# Minibinder designs against ribosomal RNA large subunit methyltransferase H

Target, bacterial ribosomal RNA large subunit methyltransferase H: MNFKIIYISSEKNSNIEILVNNYIKKIKHLAEIDLFKIHNKNKSKKKKFNIDYESNLIINQLSKNDINILLDEKGDVYETIKFSRFIQKKFLYTSKKIVFIIGGAYGFNEKLNKTIEKKISLSKFTYTHDMARLLLIEQIYRAITIIKNIPYHNQ

Starting binder: MSEAERLARELRARAEDAEDFVYAFILRALADLLEMPADEFDEHFRVYVDFLRANPELYEDFADIVRQIASIASRKFGGRRYDFN

Nothing here has been measured, and all structures and effects on binding are a model's predictions.

## Design 1: Arg12 to His

Arg12, in the binder's first helix, hydrogen-bonds to target His153 and rests against it. The His12 variant is predicted to bind about as strongly as the parent sequence, here the starting binder, and is not retained. Histidine keeps both interactions, which suggests that a shorter polar side chain can do the same job.

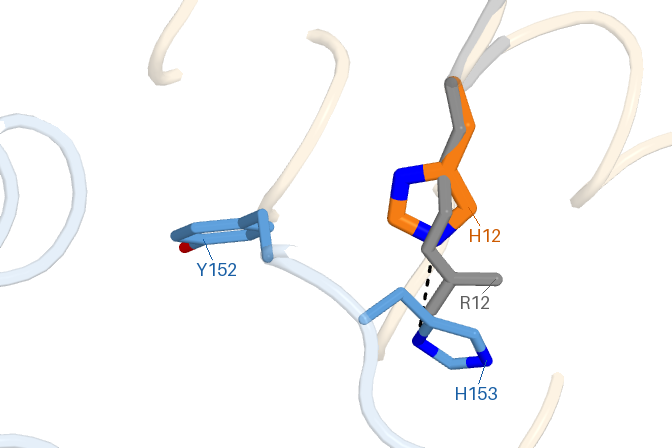
Arg12 to His near target Tyr152 and His153, with the old side chain in gray, the new one in orange and target residues in blue. Here and below, any dashes link polar atoms that lie close in one sampled model; the description keeps to bonds found in a majority of the models.

## Design 2: Val22 to Ala

Val22, in helix 2, touches target Phe125. Binding is predicted to be stronger with alanine, and this variant becomes the parent sequence.

Ala22 contacts target Leu135 instead, while binder Phe21 loses its contact with that leucine. Binder Asp20 gains hydrogen bonds to target Ser123 and the backbone of Lys124. The smaller side chain may let the start of helix 2 settle against this target loop.

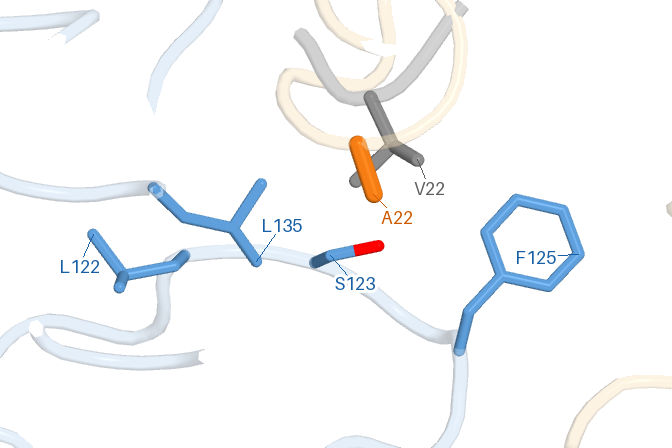
Val22 to Ala, with target Leu122, Ser123, Phe125 and Leu135.

## Design 3: Arg28 to His

Arg28, in helix 2, forms a salt bridge with target Glu138 and lies against Tyr152, close to the like charge of Arg142. The predicted verdict on histidine is weaker binding, so arginine stays.

His28 touches target Arg142 and Tyr152 but makes no salt bridge. Losing the charge pair with Glu138 seems to cost more than is gained by easing repulsion from Arg142.

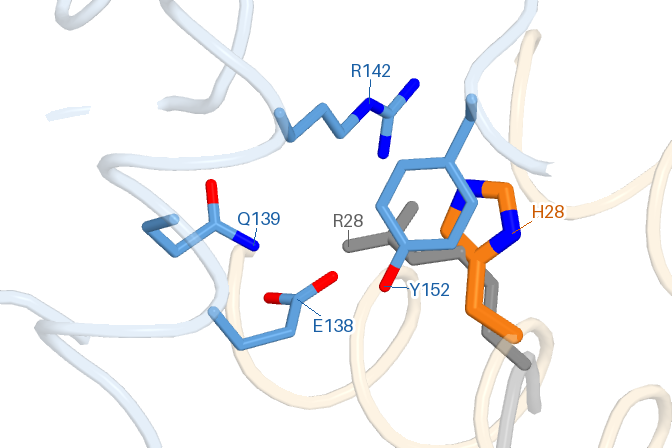
Arg28 to His, with target Glu138, Gln139, Arg142 and Tyr152.

## Design 4: Phe21 to Lys

In the parent sequence, Phe21 of helix 2 sits among target Tyr78, Glu79, Thr80, Phe83, Leu122 and Gln139. Once lysine is introduced, the binder is expected to hold less tightly, and the change is dropped.

Lys21 hydrogen-bonds to the backbone of target Tyr78 but keeps only Gln139 as a packing partner. A charged tip is probably a poor exchange for broad contact with this partly hydrophobic pocket.

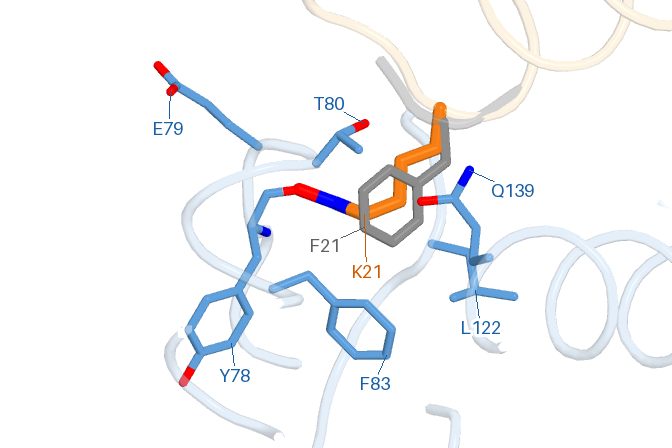
Phe21 to Lys, with target Tyr78, Glu79, Thr80, Phe83, Leu122 and Gln139.

## Design 5: Phe25 to Leu

Phe25, in helix 2, covers Met131, Leu134, Leu135 and Glu138 on a target helix. With leucine in place, the binder falls far short of the parent sequence in predicted binding, and the change is rejected.

The model cannot place this variant reliably on the target. Leucine is also hydrophobic, so the site may depend on the size and flat shape of the ring.

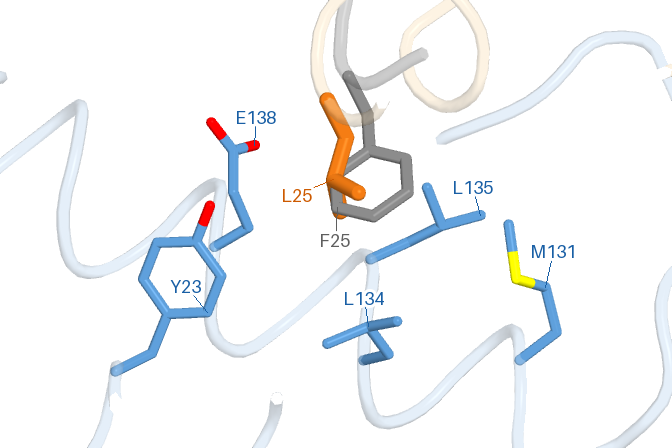
Phe25 to Leu, with target Tyr23, Met131, Leu134, Leu135 and Glu138.

## Design 6: Glu57 to Tyr

Glu57, in helix 4, touches target Phe125 in the parent sequence. The Tyr57 variant is predicted to bind less strongly and is set aside.

Tyrosine still meets Phe125, but contacts shift elsewhere: binder Asp20 loses its bond to the target Lys124 backbone, and binder Asn55 leaves Phe125. The ring may crowd this loop. It also removes a negative charge that formed a salt bridge with Lys124 in the starting complex.

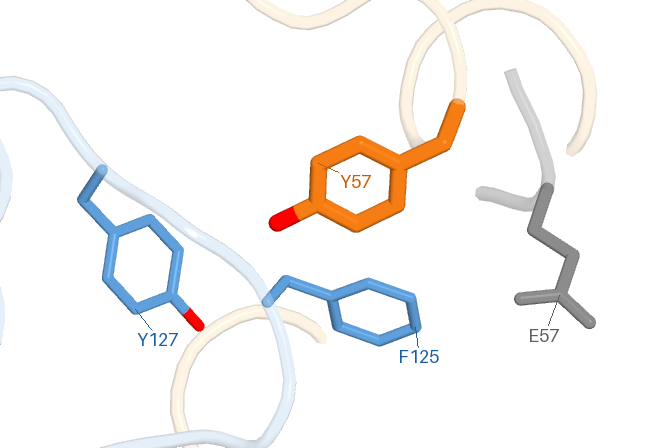
Glu57 to Tyr, with target Phe125 and Tyr127.

## Design 7: Phe51 to Tyr

Phe51, in helix 3, lies against target Tyr127 and Met131. Modelled binding to the target is weaker for the variant than for the parent sequence, so phenylalanine is kept.

Tyr51 holds on to Met131 but loses Tyr127, and binder Ala22 parts from target Leu135. The added hydroxyl may be hard to accommodate in this snug, largely nonpolar site.

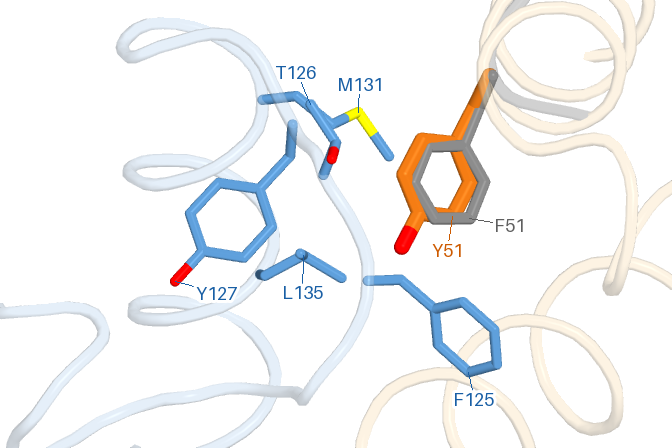
Phe51 to Tyr, with target Phe125, Thr126, Tyr127, Met131 and Leu135.

## Design 8: Glu35 to Leu and Tyr48 to Gly

Glu35, in helix 2, hydrogen-bonds to target His153, and Tyr48, in helix 3, rests on target Leu19. Predicted binding worsens greatly with the pair, and neither change is kept.

No dependable arrangement of the complex emerges. Leucine cannot make the hydrogen bond, while glycine removes a ring and tends to destabilize helices. Their separate effects are unresolved.

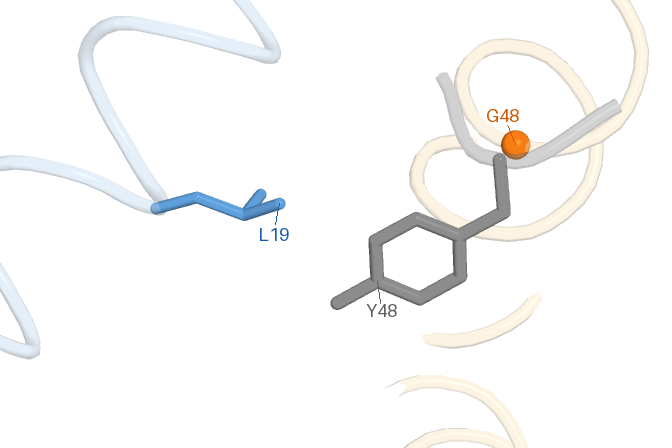
Tyr48 to Gly beside target Leu19, with the variant overlaid on the parent's pose.

## Design 9: Phe25 to Met and Phe51 to Met

Binder Phe25 contacts target Met131, Leu134, Leu135 and Glu138, while Phe51 contacts Tyr127 and Met131. Once both become methionine, the binder is predicted to be much weaker, and the pair is discarded.

Its position on the target is uncertain. Flexible chains may be unable to replace the two rigid rings around Met131, although the loss cannot be assigned to either change alone.

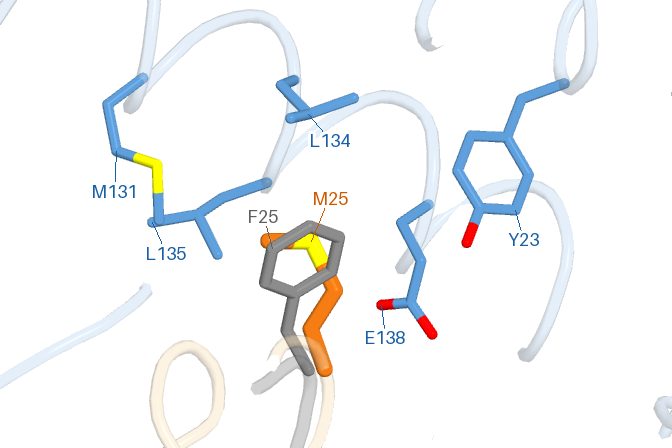
Phe25 to Met, with target Tyr23, Met131, Leu134, Leu135 and Glu138.

## Design 10: His44 to Tyr and Leu58 to Ser

His44, in helix 3, touches target Leu19, and Leu58, in helix 4, touches target Phe125. With both changes in place, computed binding is far below that of the parent sequence, which is retained.

The model finds no convincing binding mode. Serine may leave Phe125 poorly covered or loosen the binder's fold, but a contribution from tyrosine cannot be excluded.

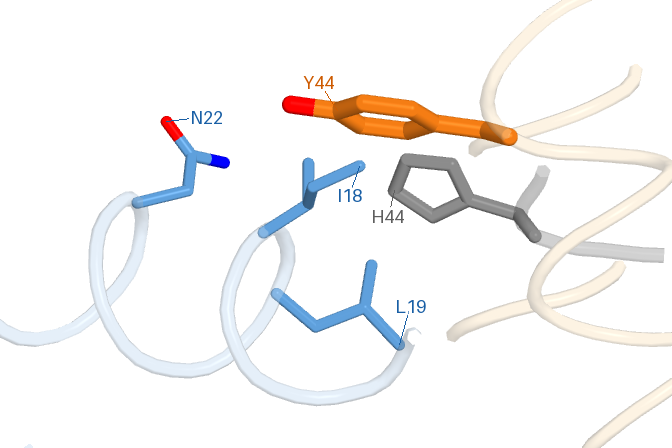
His44 to Tyr, with target Ile18, Leu19 and Asn22.

## Design 11: Phe25 to Gln

This change replaces the binder ring that spans target Met131, Leu134, Leu135 and Glu138. The Gln25 variant is expected to bind less strongly and is not carried forward.

Glutamine reaches Leu135 and Glu138 but loses Met131 and Leu134, consistent with a need for the ring's broad surface. The contacts do not explain why this polar residue fares less badly than leucine.

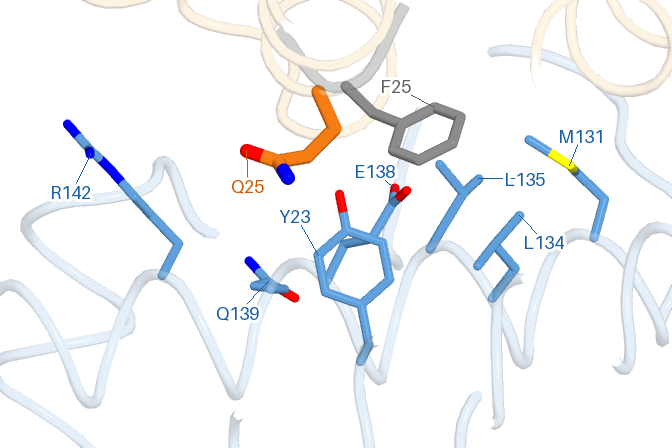
Phe25 to Gln, with target Tyr23, Met131, Leu134, Leu135, Glu138, Gln139 and Arg142.

## Design 12: Arg28 to Met

Binder Arg28 pairs with target Glu138 and lies alongside Tyr152, near Arg142. Binding is computed to be weaker with methionine, and the parent sequence stands.

Met28 touches Arg142 and Tyr152 but cannot pair with Glu138, and the salt bridge from binder Glu16 to target Arg142 also disappears. As with histidine, packing apparently cannot replace the positive charge.

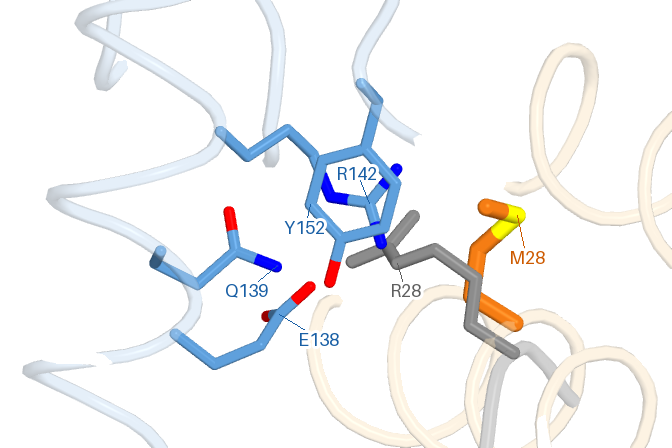
Arg28 to Met, with target Glu138, Gln139, Arg142 and Tyr152.

## Design 13: Arg75 to Glu

Arg75, in helix 4, has no persistent contact with the target. The predicted verdict on this charge reversal is improved binding, and the variant becomes the parent sequence.

Glu75 makes no lasting contact either, so the interface does not explain the gain. Long-range attraction to the lysine-rich target is one untested possibility.

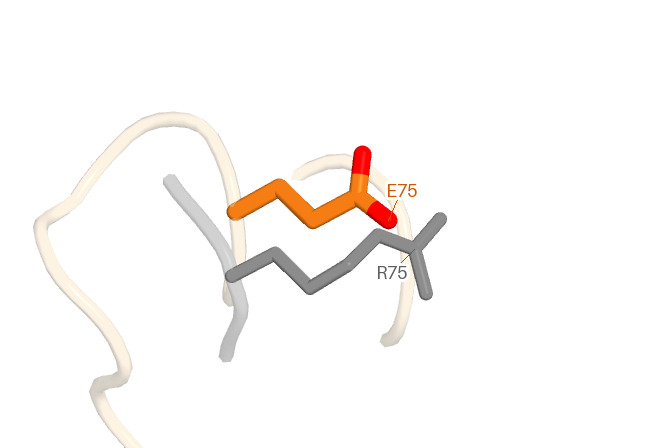
Arg75 to Glu, with no target residue near enough to be drawn.

## Design 14: Glu43 to Ser and His44 to Phe

In helix 3, Glu43 only grazes target Asn15 and Ile18, while His44 touches Leu19. Once both changes are introduced, the binder is predicted to bind more tightly, and the pair enters the parent sequence.

Ser43 contacts target Asn15 and hydrogen-bonds to it through the binder's backbone. Phe44 spreads across Asn15, Ile18 and Leu19, although binder Val47 loses Asn15. A small residue beside a hydrophobic ring may fit this target helix more closely, but neither change is tested alone.

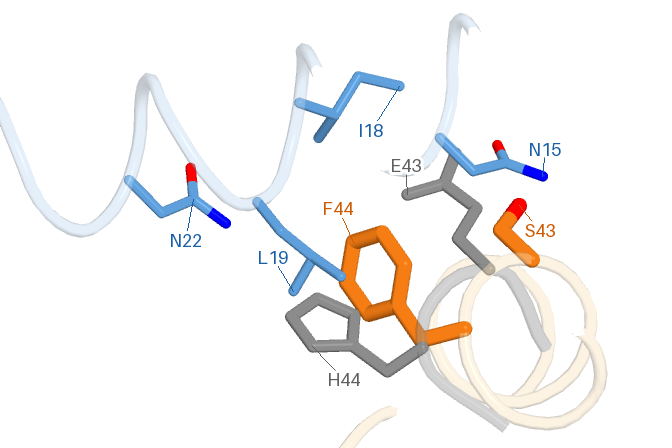
Glu43 to Ser and His44 to Phe, with target Asn15, Ile18, Leu19 and Asn22.

## Design 15: Glu35 to Phe

Binder Glu35 hydrogen-bonds to target His153. With phenylalanine in place, the binder roughly matches the parent sequence in predicted binding, and the change is not adopted.

Phe35 finds no stable partner, and binder Arg12 also loses its hydrogen bond to His153. These bonds therefore seem to contribute little. That hints at Tyr48 to Gly as the costlier change in design 8, though the substitution at 35 and the parent both differ.

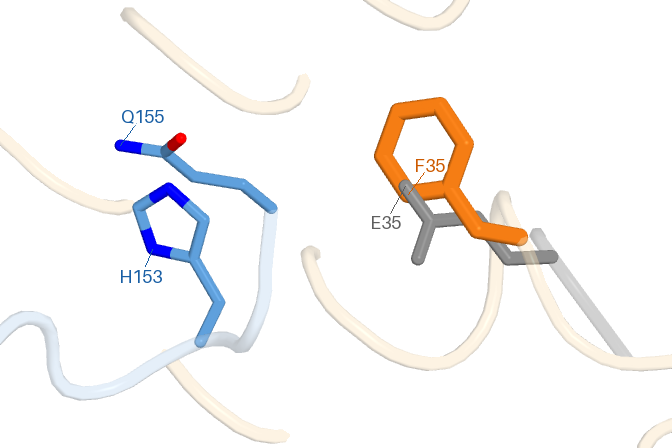
Glu35 to Phe, with target His153 and Gln155.

## Design 16: Arg12 to Thr

Binder Arg12 both touches and hydrogen-bonds to target His153. The Thr12 variant is expected to bind about as strongly, and arginine remains.

Threonine keeps the hydrogen bond without the packing, while binder Glu35 loses its bond to His153. Like the histidine variant, this suggests a tolerant edge of the interface.

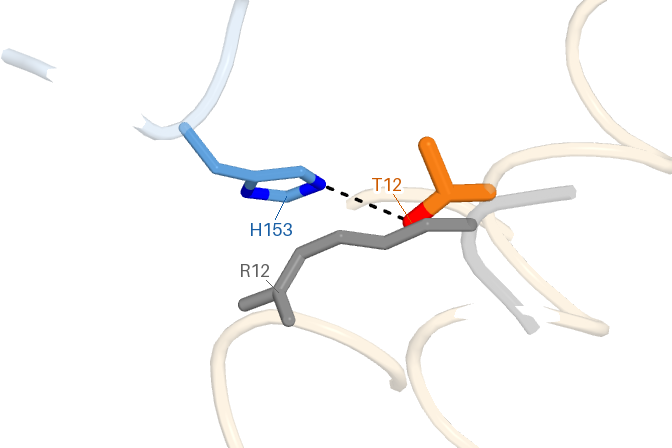
Arg12 to Thr, with target His153.

## Design 17: Phe21 to Met

Binder Phe21 now contacts target Tyr78, Glu79, Phe83, Leu122 and Gln139, with a backbone hydrogen bond to Gln139. The methionine variant is computed to bind more strongly and becomes the parent sequence.

Met21 preserves all of these interactions and also reaches Thr80, as phenylalanine did in an earlier parent. The contacts thus explain the gain only in part. Methionine may mold itself to the pocket better than a ring, without the charge that lysine brings.

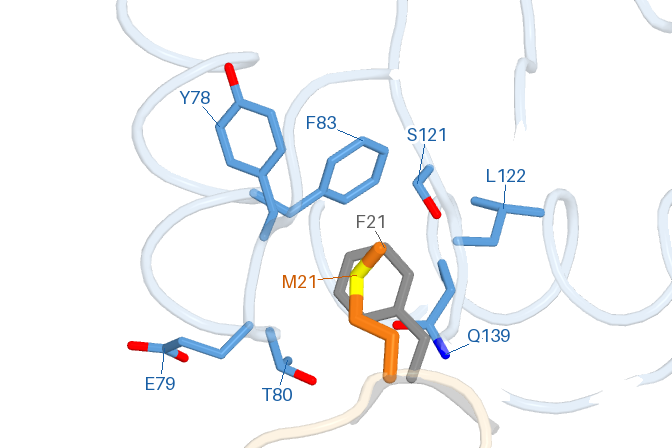
Phe21 to Met, with target Tyr78, Glu79, Thr80, Phe83, Ser121, Leu122 and Gln139.

## Design 18: Phe25 to Ile

Binder Phe25 still rests on target Met131, Leu134, Leu135 and Glu138. Predicted binding worsens sharply with isoleucine, and the change is rejected.

The variant cannot be docked with confidence. As with leucine, a branched aliphatic side chain seems unable to stand in for the flat ring.

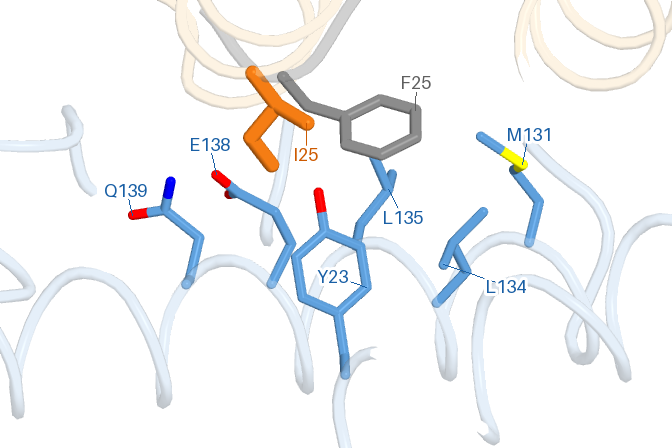
Phe25 to Ile, with target Tyr23, Met131, Leu134, Leu135, Glu138 and Gln139.

## Final sequence and what the predictions favor

The best binder overall is design 17: MSEAERLARELRARAEDAEDMAYAFILRALADLLEMPADEFDSFFRVYVDFLRANPELYEDFADIVRQIASIASEKFGGRRYDFN

It carries Phe21 to Met, Val22 to Ala, Glu43 to Ser, His44 to Phe and Arg75 to Glu. Its interface is modelled with confidence, and its predicted binding is far stronger than that of the starting binder.

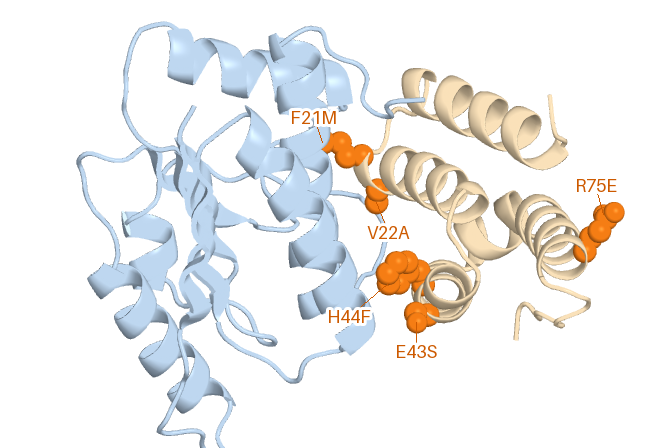
The final complex, with the target in pale blue, the binder in pale orange and side chains that differ from the start as orange spheres.

The predictions favor phenylalanine at binder positions 25 and 51, around target Met131, and arginine at 28 to pair with target Glu138. Position 21 suits flexible, nonpolar methionine in the pocket by target Phe83 and Leu122. A small alanine is preferred at 22, apparently helping binder Asp20 reach the target's Ser123 and Lys124.

Against the target helix bearing Asn15 and Leu19, the model favors Ser43 and Phe44 together. Glu57 is preferred to tyrosine beside target Phe125, and glutamate is preferred at 75 for reasons the contacts do not reveal. Binder Tyr48 and Leu58 are prudent to keep, although each is changed only as part of a pair. Positions 12 and 35, near target His153, appear tolerant.

Above all, the predictions argue against removing the ring at binder position 25. They also disfavor lysine at 21, loss of the charge at 28 and an added hydroxyl at 51.